Mutations in a nanobody designed against a Buchnera aphidicola deaminase

The starting design is a 112-residue nanobody (VHH) that lies against 2-iminobutanoate/2-iminopropanoate deaminase from Buchnera aphidicola, using its framework and all three complementarity-determining regions (CDRs) to cover a helical surface and a neighboring loop. All structures and binding effects described here are computed, not measured.

Target sequence: MKNIKSSNKEIKIYGPYAPYIKSGNLLYISGQIPIDNKNKFIPKNISEQTCLSLKNIKNILNINNLCMKHIIKTTIFTTKLEQLKEINLSYSNFFKKYTNLYPTRSCVGVLNLPKNVLIEIEVIASYK

Starting nanobody sequence: EVQLVESGGGLVQAGGSLRLSCVASGINANLDFMAWYRQPPGNERDWVATINTGYTHYADSVKGRFTVSRDNAKNTLYLQMNSLEPEDTATYYCWDVEDTIWGQGTLVTVSS

The predicted pose of the binder on its target:
């Protein structure tokens, strides 16, 4: 069993899940699709989608008083595993603005993702 | 707050050229990860080109005809459009990928 703590801040959710849950010293963040909720826009290019998913993660981390350096695990789901080079470039350019250490990572090819996006990224972060 | 302002649109004959500019201003404005999109009349915005550090990609429909570049000293992103076709008629937007900020757009009309 875990200790769950919910934020009072509004985060847009698209289904029956919590956007994040804090349990012990860990923060579990639901998979983030690359939607710009302000403009209701999903970028067409996978490197832009990678960046926007990571930005959505950063915003949730910031609400929880964490930053990118606190991420200990990322899991990448993509319908375009053959474009891993483009994903990696966007991913590394994003992370190196905030930390000199990468978290552990899995990257898995899938058939489909919600809203027909090309990528979805989930993370586990640590307060320690 | 970062702001983006496009300019350089106008009416041009098929086969002609135009150079669009997108000036970024505001605190922490930068051009590290930028894109051009276009919205043809009555359609959704279509991707045109993306520029990141050491990396530039173009949509197939514009490859070889359009070139994206930037001048960091002027905080300005450019789109050089050559060999314009009527199908290139659209409102062109610059997009700051990381900040998720659009410019207001500049209209390009290509007549036959």
């Amino acid at each position: 069993m875990k200790n769950i703590k919910s934020s009072n801040k509004e985060i847009k959710i698209y289904g029956p899940y919590a956007p994040y849950i804090k349990s012990g010293n860990l923060l579990y963040i639901s998979g983030q699709i690359p939607i710009d909720n302000k403009n209701k826009f999903i970028p067409k290019n996978i490197s832009e989608q990678t960046c926007l998913s990571l930005k959505n993660i950063k915003n949730i981390l910031n609400i929880n008083n964490l930053c990118m350096k606190h991420i200990i695990k990322t899991t990448i789901f993509t319908t375009k595993l053959e474009q891993l080079k483009e994903i990696n470039l966007s991913y590394s350019n994003f992370f190196k603005k905030y930390t000199n250490l990468y978290p552990t990572r899995s990257c898995v090819g899938v058939l489909n993702l919600p809203k027909n996006v090309l990528i979805e990224i989930e993370v586990i972060a640590s307060y320690k | 707050e970062v702001q983006l302002v496009e300019s350089g649109g106008g009416l041009v004959q098929a086969g002609g050229s135009l150079r669009l500019s997108c000036v970024a201003s505001g605190i922490n404005a930068n051009l590290d990860f930028m894109a051009w999109y276009r919205q043809p009349p009555g359609n959704e915005r279509d991707w045109v080109a993306t520029i990141n550090t050491g990396y530039t990609h173009y949509a197939d429909s514009v490859k070889g005809r359009f070139t994206v570049s930037r001048d960091n000293a002027k905080n300005t992103l450019y789109l050089q459009m050559n060999s314009l076709e009527p199908e290139d008629t659209a409102t062109y937007y610059c997009w700051d990928v990381e900040d998720t900020i659009w410019g207001q757009g500049t209209l390009v009309t290509v007549s036959s």

Numbering runs sequentially along each chain and follows no antibody scheme. Nanobody Y37, W47 and T50 hydrogen bond to target E48, while Y37, W95 and W102 rest against target loop residue F41. Nanobody F33 and V97 cover target E48 and C51. Toward the edges, nanobody Y55 meets target E86 and L89, and CDR3 reaches target D36, K55 and K97. Every mutation is in the nanobody, and each trial is compared with the working design, the best one so far.

Trial 1, A35D+N52S+V97T+T100D, comes out far behind in the prediction and is dropped. The mutations span all three CDRs. Beforehand, nanobody A35 and V97 lie by target E48, N52 grazes target N93, and T100 hydrogen bonds to target K55. The variant cannot be placed reliably, so its contacts are unknown. An acid beside target E48 may be unfavorable, but no single mutation can be blamed.

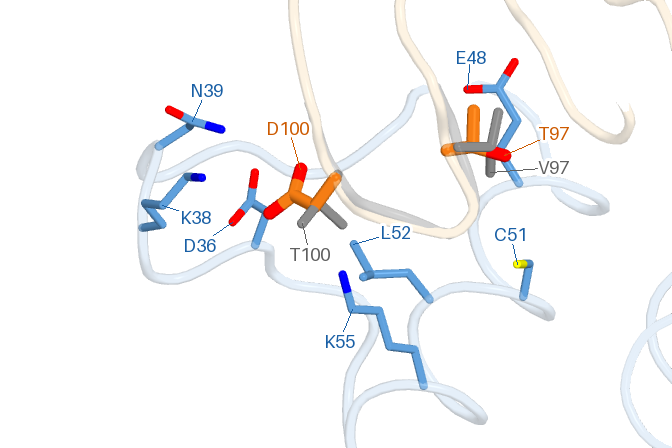
T100D and V97T are overlaid on the earlier pose near target D36, E48, C51 and K55, with old side chains gray, new ones orange and target residues blue. Each close-up shows one of several predicted models, with close polar atoms joined by dashes; the description keeps to bonds found in a majority of the models.

Trial 2, Y55R in CDR2, is about level by the score and is not kept. Tyrosine leans on target E86 and L89. Arginine retains the leucine contact and forms a salt bridge with target E86, but also approaches the positive charge of target K85. Attraction and repulsion may roughly cancel in this setting.

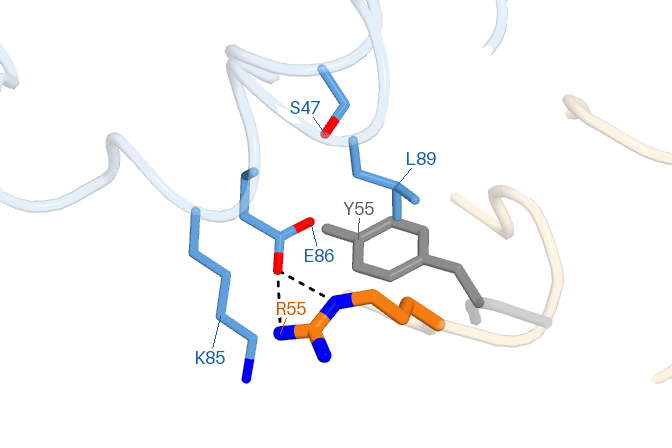
Y55R is shown with target K85, E86 and L89.

Trial 3, D99E in CDR3, leaves the prediction essentially unchanged, and the starting design stays. The residue's backbone hydrogen bond moves from target K55 to K38. Both acids interact through the backbone, which may be why a longer side chain matters little.

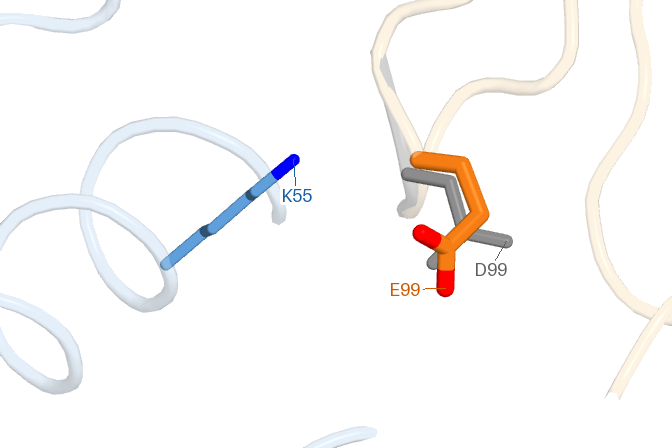
D99E is shown beside target K55.

Trial 4, D32K+V97I+E98Y+T100N, is much less likely to bind, by the model, and is discarded. No dependable pose emerges. E98Y removes the CDR3 acid that pairs with target K97, and D32K puts a positive charge in CDR1 near that same lysine. Poorer charge matching is plausible, although the other mutations also alter residues touching target E48, C51 and K55.

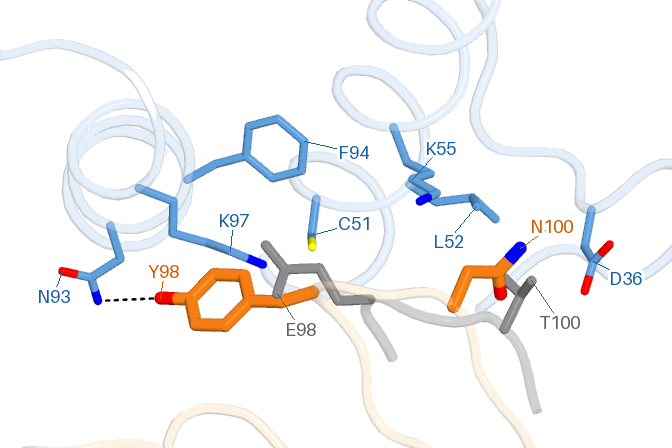
E98Y and T100N are shown with target D36, C51, K55 and K97.

Trial 5, N52I in CDR2, is predicted to stabilize the complex and enters the working design. Asparagine only brushes target N93, whereas isoleucine sits against both S90 and N93 on the target helix. Nanobody F33 also shifts from target S47 and E48 toward N93 and F94. The branched, nonpolar side chain appears to fill space that asparagine uses poorly.

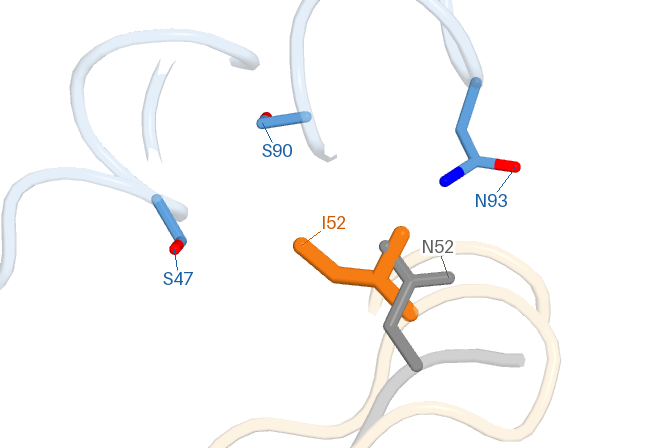
N52I is shown with target S47, S90 and N93.

Trial 6, V97I in CDR3, is superior by the score and is carried forward. Isoleucine preserves valine's contacts with target E48 and C51 and extends to target L52. Its extra carbon probably improves hydrophobic packing. The same mutation appears in trial 4, showing that an unfavorable combination can contain a change that helps in another setting.

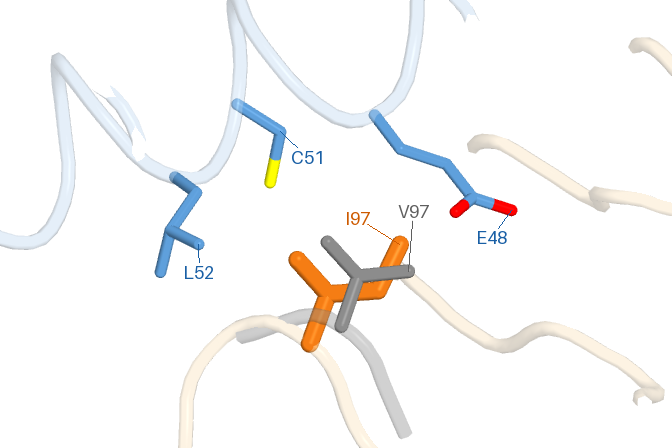
V97I is shown with target E48, C51 and L52.

Trial 7, A35H in CDR1, is predicted to destabilize the complex greatly and is rejected. Alanine makes only slight contact with target E48, and the histidine variant has no reliable placement. A ring may crowd the hydrogen bonds around that glutamate. Lack of room would also fit the aspartate tried here in trial 1.

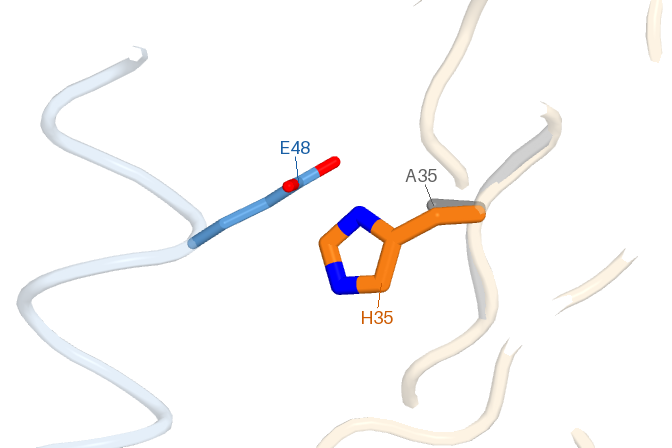
A35H is overlaid on the earlier pose beside target E48.

Trial 8, D32G+F33Y+A35K+I97Y, is far inferior by the score and is set aside. Glycine removes the acid by which nanobody D32 now pairs with target K97. The other mutations enlarge side chains facing target E48 or C51. Crowding is a reasonable suspicion, but the pose is too uncertain to confirm it.

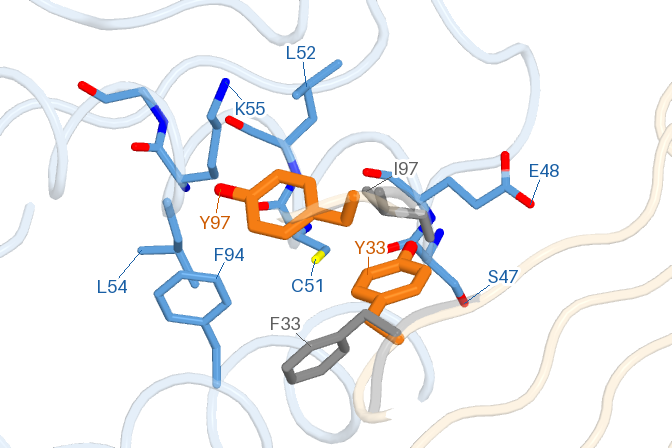
I97Y and F33Y are overlaid on the earlier pose near target E48, C51, L52 and F94.

Trial 9, N30D+Y55R, comes out ahead in the prediction and becomes the working design. In CDR1, aspartate turns a marginal contact with target K97 into a salt bridge. Arginine keeps tyrosine's contact with target L89, pairs with target E86 and hydrogen bonds to target S90 and N93. Each new charge thus meets an opposite one. The neutral result of Y55R in trial 2 points toward N30D, but the background has changed, so the credit remains shared.

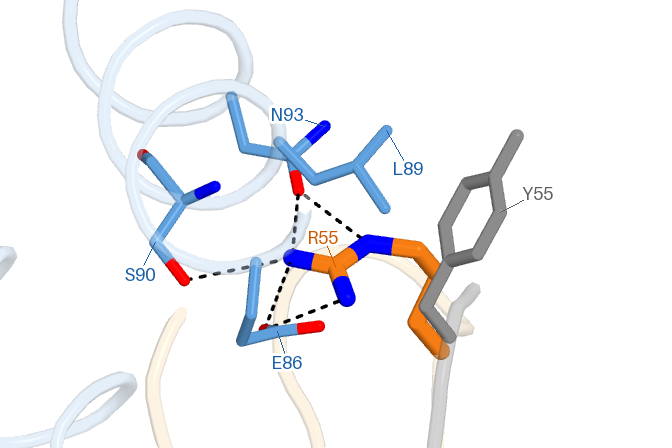
Y55R is shown with target E86, L89, S90 and N93.

Trial 10, T53D+R55Y+H57N+I97V, gives a variant far less likely to bind, by the model, and is not adopted. CDR2 loses its salt bridge to target E86 and its hydrogen bonds to target E86, S90 and N93. Valine falls short of target L52, and nanobody D30 no longer pairs with target K97. The damage seems spread across the interface.

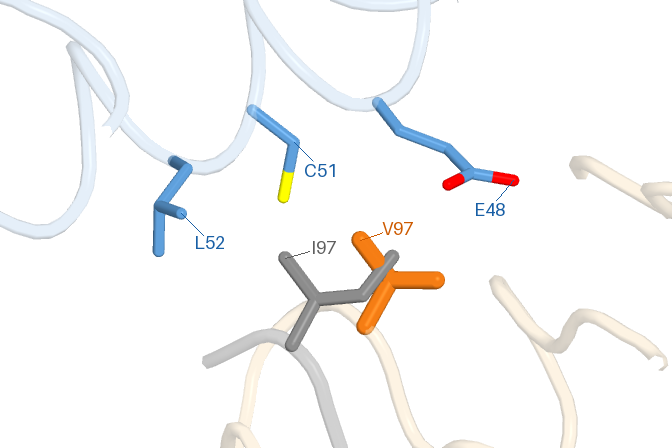
I97V is shown with target E48, C51 and L52.

Trial 11, R55Y+I97V, falls far behind in the prediction, leaving the working design as it is. Tyrosine retains target L89 but lacks arginine's polar contacts, and valine again loses target L52. These two reversions are enough for a large setback without the other mutations of trial 10, though their separate shares are unresolved.

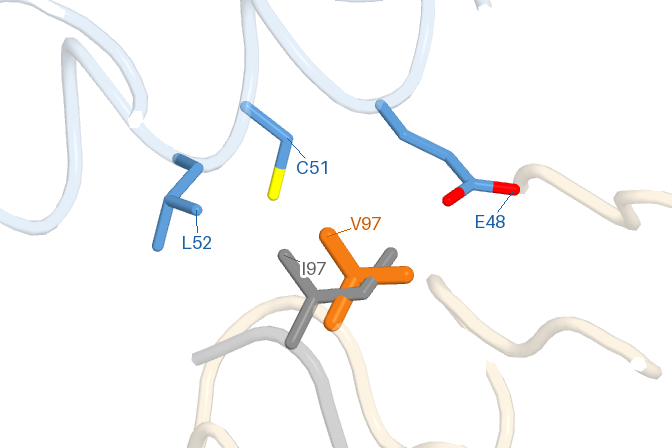
I97V is shown beside target E48, C51 and L52.

Trial 12, D32N+T53S+E98S+T100N, is predicted to destabilize the complex strongly and is dropped. Nanobody D32 gives up its salt bridge with target K97, and E98 gives up those with target K58 and K97, although the new S98 hydrogen bonds to the latter. Nanobody S53 still bonds to target N93, and N100 stays against target D36 and K55. Loss of the acids is the likeliest explanation, but it is not tested separately.

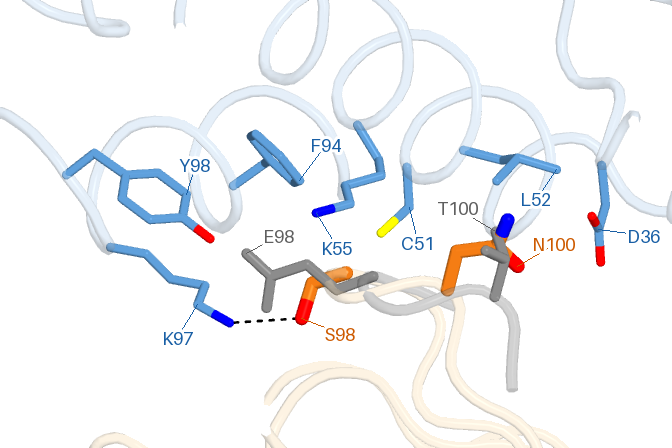
T100N and E98S are shown with target D36, K55, F94, K97 and Y98.

Trial 13, T50M+T100N, is greatly inferior by the score and is discarded. Beforehand, T50 in CDR2 hydrogen bonds to target E48 and T100 in CDR3 to target K55; afterward, no trustworthy pose is found. Methionine is longer than threonine and has no hydroxyl, so it may disrupt the bonding around target E48. However, T100N occurs only in unfavorable combinations and could also contribute.

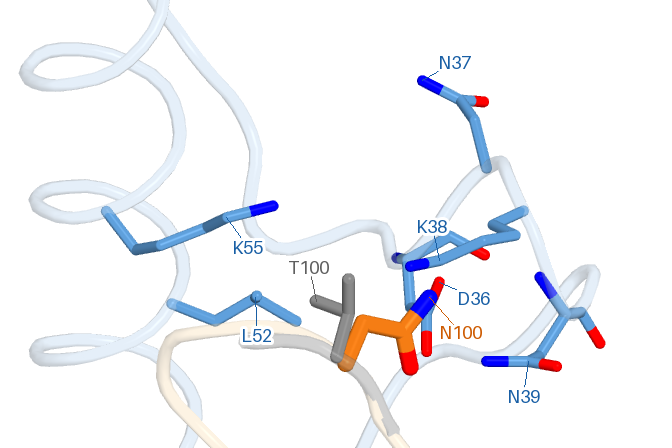
T100N is overlaid on the earlier pose near target D36, K38, N39 and K55.

Trial 14, D30W+T50N+H57T+T100Y, comes out far behind in the prediction and is not kept. Tryptophan forfeits the salt bridge to target K97, and H57T removes a hydrogen bond to target E86. Nanobody N50 still bonds to target E48, while Y100 gains hydrogen bonds to target N56 and N59 but lacks the one to K55. The added contacts of the large tyrosine apparently do not make up for the losses.

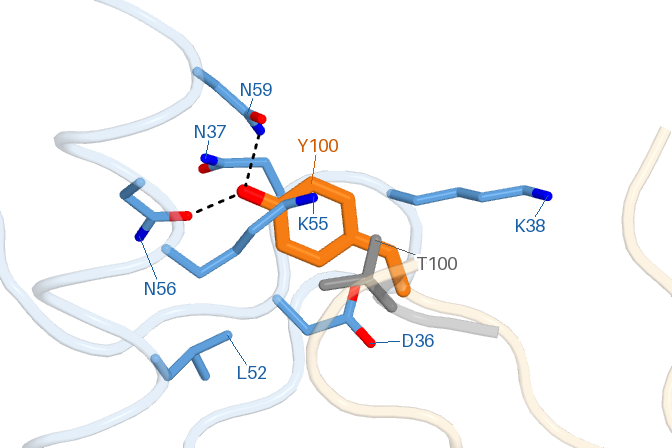
T100Y is shown with target D36, K38, L52, K55, N56 and N59.

Trial 15, D30Q+I101M, is less likely to bind, by the model, and is set aside. Glutamine replaces the salt bridge to target K97 with a hydrogen bond. CDR3 position 101 only skims target K38 with either side chain, so the lost charge seems the more probable cause.

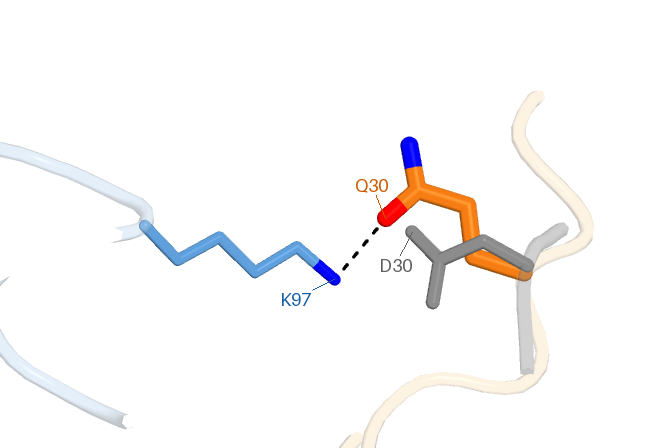
D30Q is shown beside target K97.

Trial 16, N28G+T53G+H57T+D99K, is superior by the score, and all four mutations join the working design. CDR1 position 28 has no lasting target contact before or after. The CDR2 mutations remove hydrogen bonds to target N93 and E86, and nanobody K99 sits near the like charge of target K97. Elsewhere, nanobody T50 gains a hydrogen bond to target N45, and R55 and E98 settle against target E86 and F94, respectively, though R55 loses its bonds to target S90 and N93. These contacts do not readily explain the improvement.

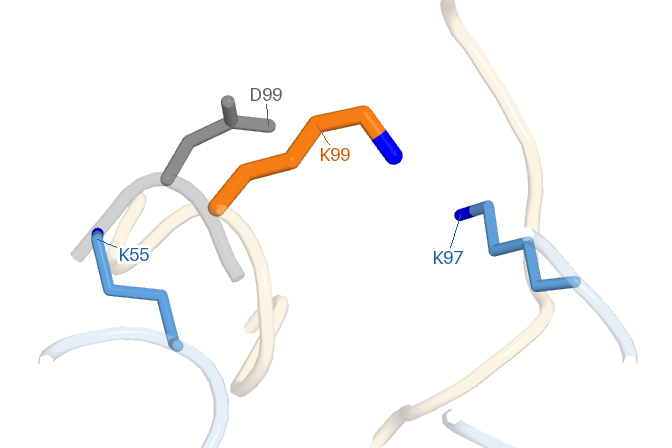
D99K is shown with target K55 and K97.

Trial 17, R55Q in CDR2, is about as likely to bind, by the model, and arginine is retained. Glutamine stays against target L89 but loses the salt bridge to target E86. Together with trial 2, this suggests that the salt bridge itself adds little.

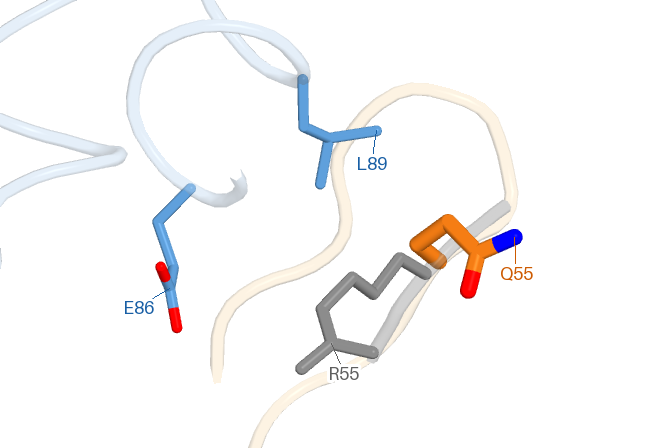
R55Q is shown with target E86 and L89.

Trial 18, D30Y in CDR1, is predicted to destabilize the complex and is rejected. Aspartate pairs with target K97, whereas tyrosine makes no persistent target contact. This single mutation supports the inference from trials 9, 14 and 15 that a negative charge suits the position.

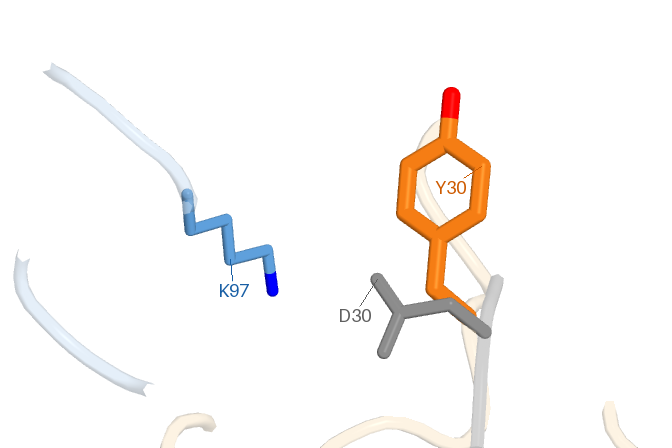
D30Y is shown beside target K97.

The best design overall is that of trial 16, which carries N28G+N30D+N52I+T53G+Y55R+H57T+V97I+D99K. It comes out far ahead of the starting design in the prediction, and its interface is modelled with confidence.

Final nanobody sequence: EVQLVESGGGLVQAGGSLRLSCVASGIGADLDFMAWYRQPPGNERDWVATIIGGRTTYADSVKGRFTVSRDNAKNTLYLQMNSLEPEDTATYYCWDIEKTIWGQGTLVTVSS

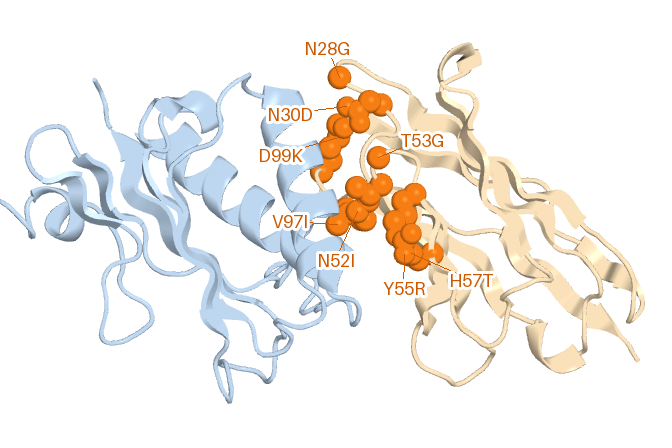
The final complex is shown with the target pale blue, the nanobody pale orange and the side chains that differ from the start as orange spheres.

Against this target, the predictions favor a closely fitted center with acids at one edge. Nanobody Y37, W47 and T50 supply hydrogen bonds to target E48, and the aromatic Y37, W95 and W102 cover target F41, although these aromatic residues are never varied. Isoleucine is individually favored at nanobody position 52, against target S90 and N93, and at position 97, against the target helix bearing E48 and C51. Acids at nanobody positions 30, 32 and 98 suit target K97, with the clearest evidence at position 30. Nanobody position 55 accepts arginine or glutamine against target L89, and T100 is safest left in place beside target D36 and K55. The predictions argue against enlarging nanobody A35 or removing the acids around target K97 and, on the weaker evidence of combined mutations, against bulkier side chains at nanobody positions 33, 50 and 97.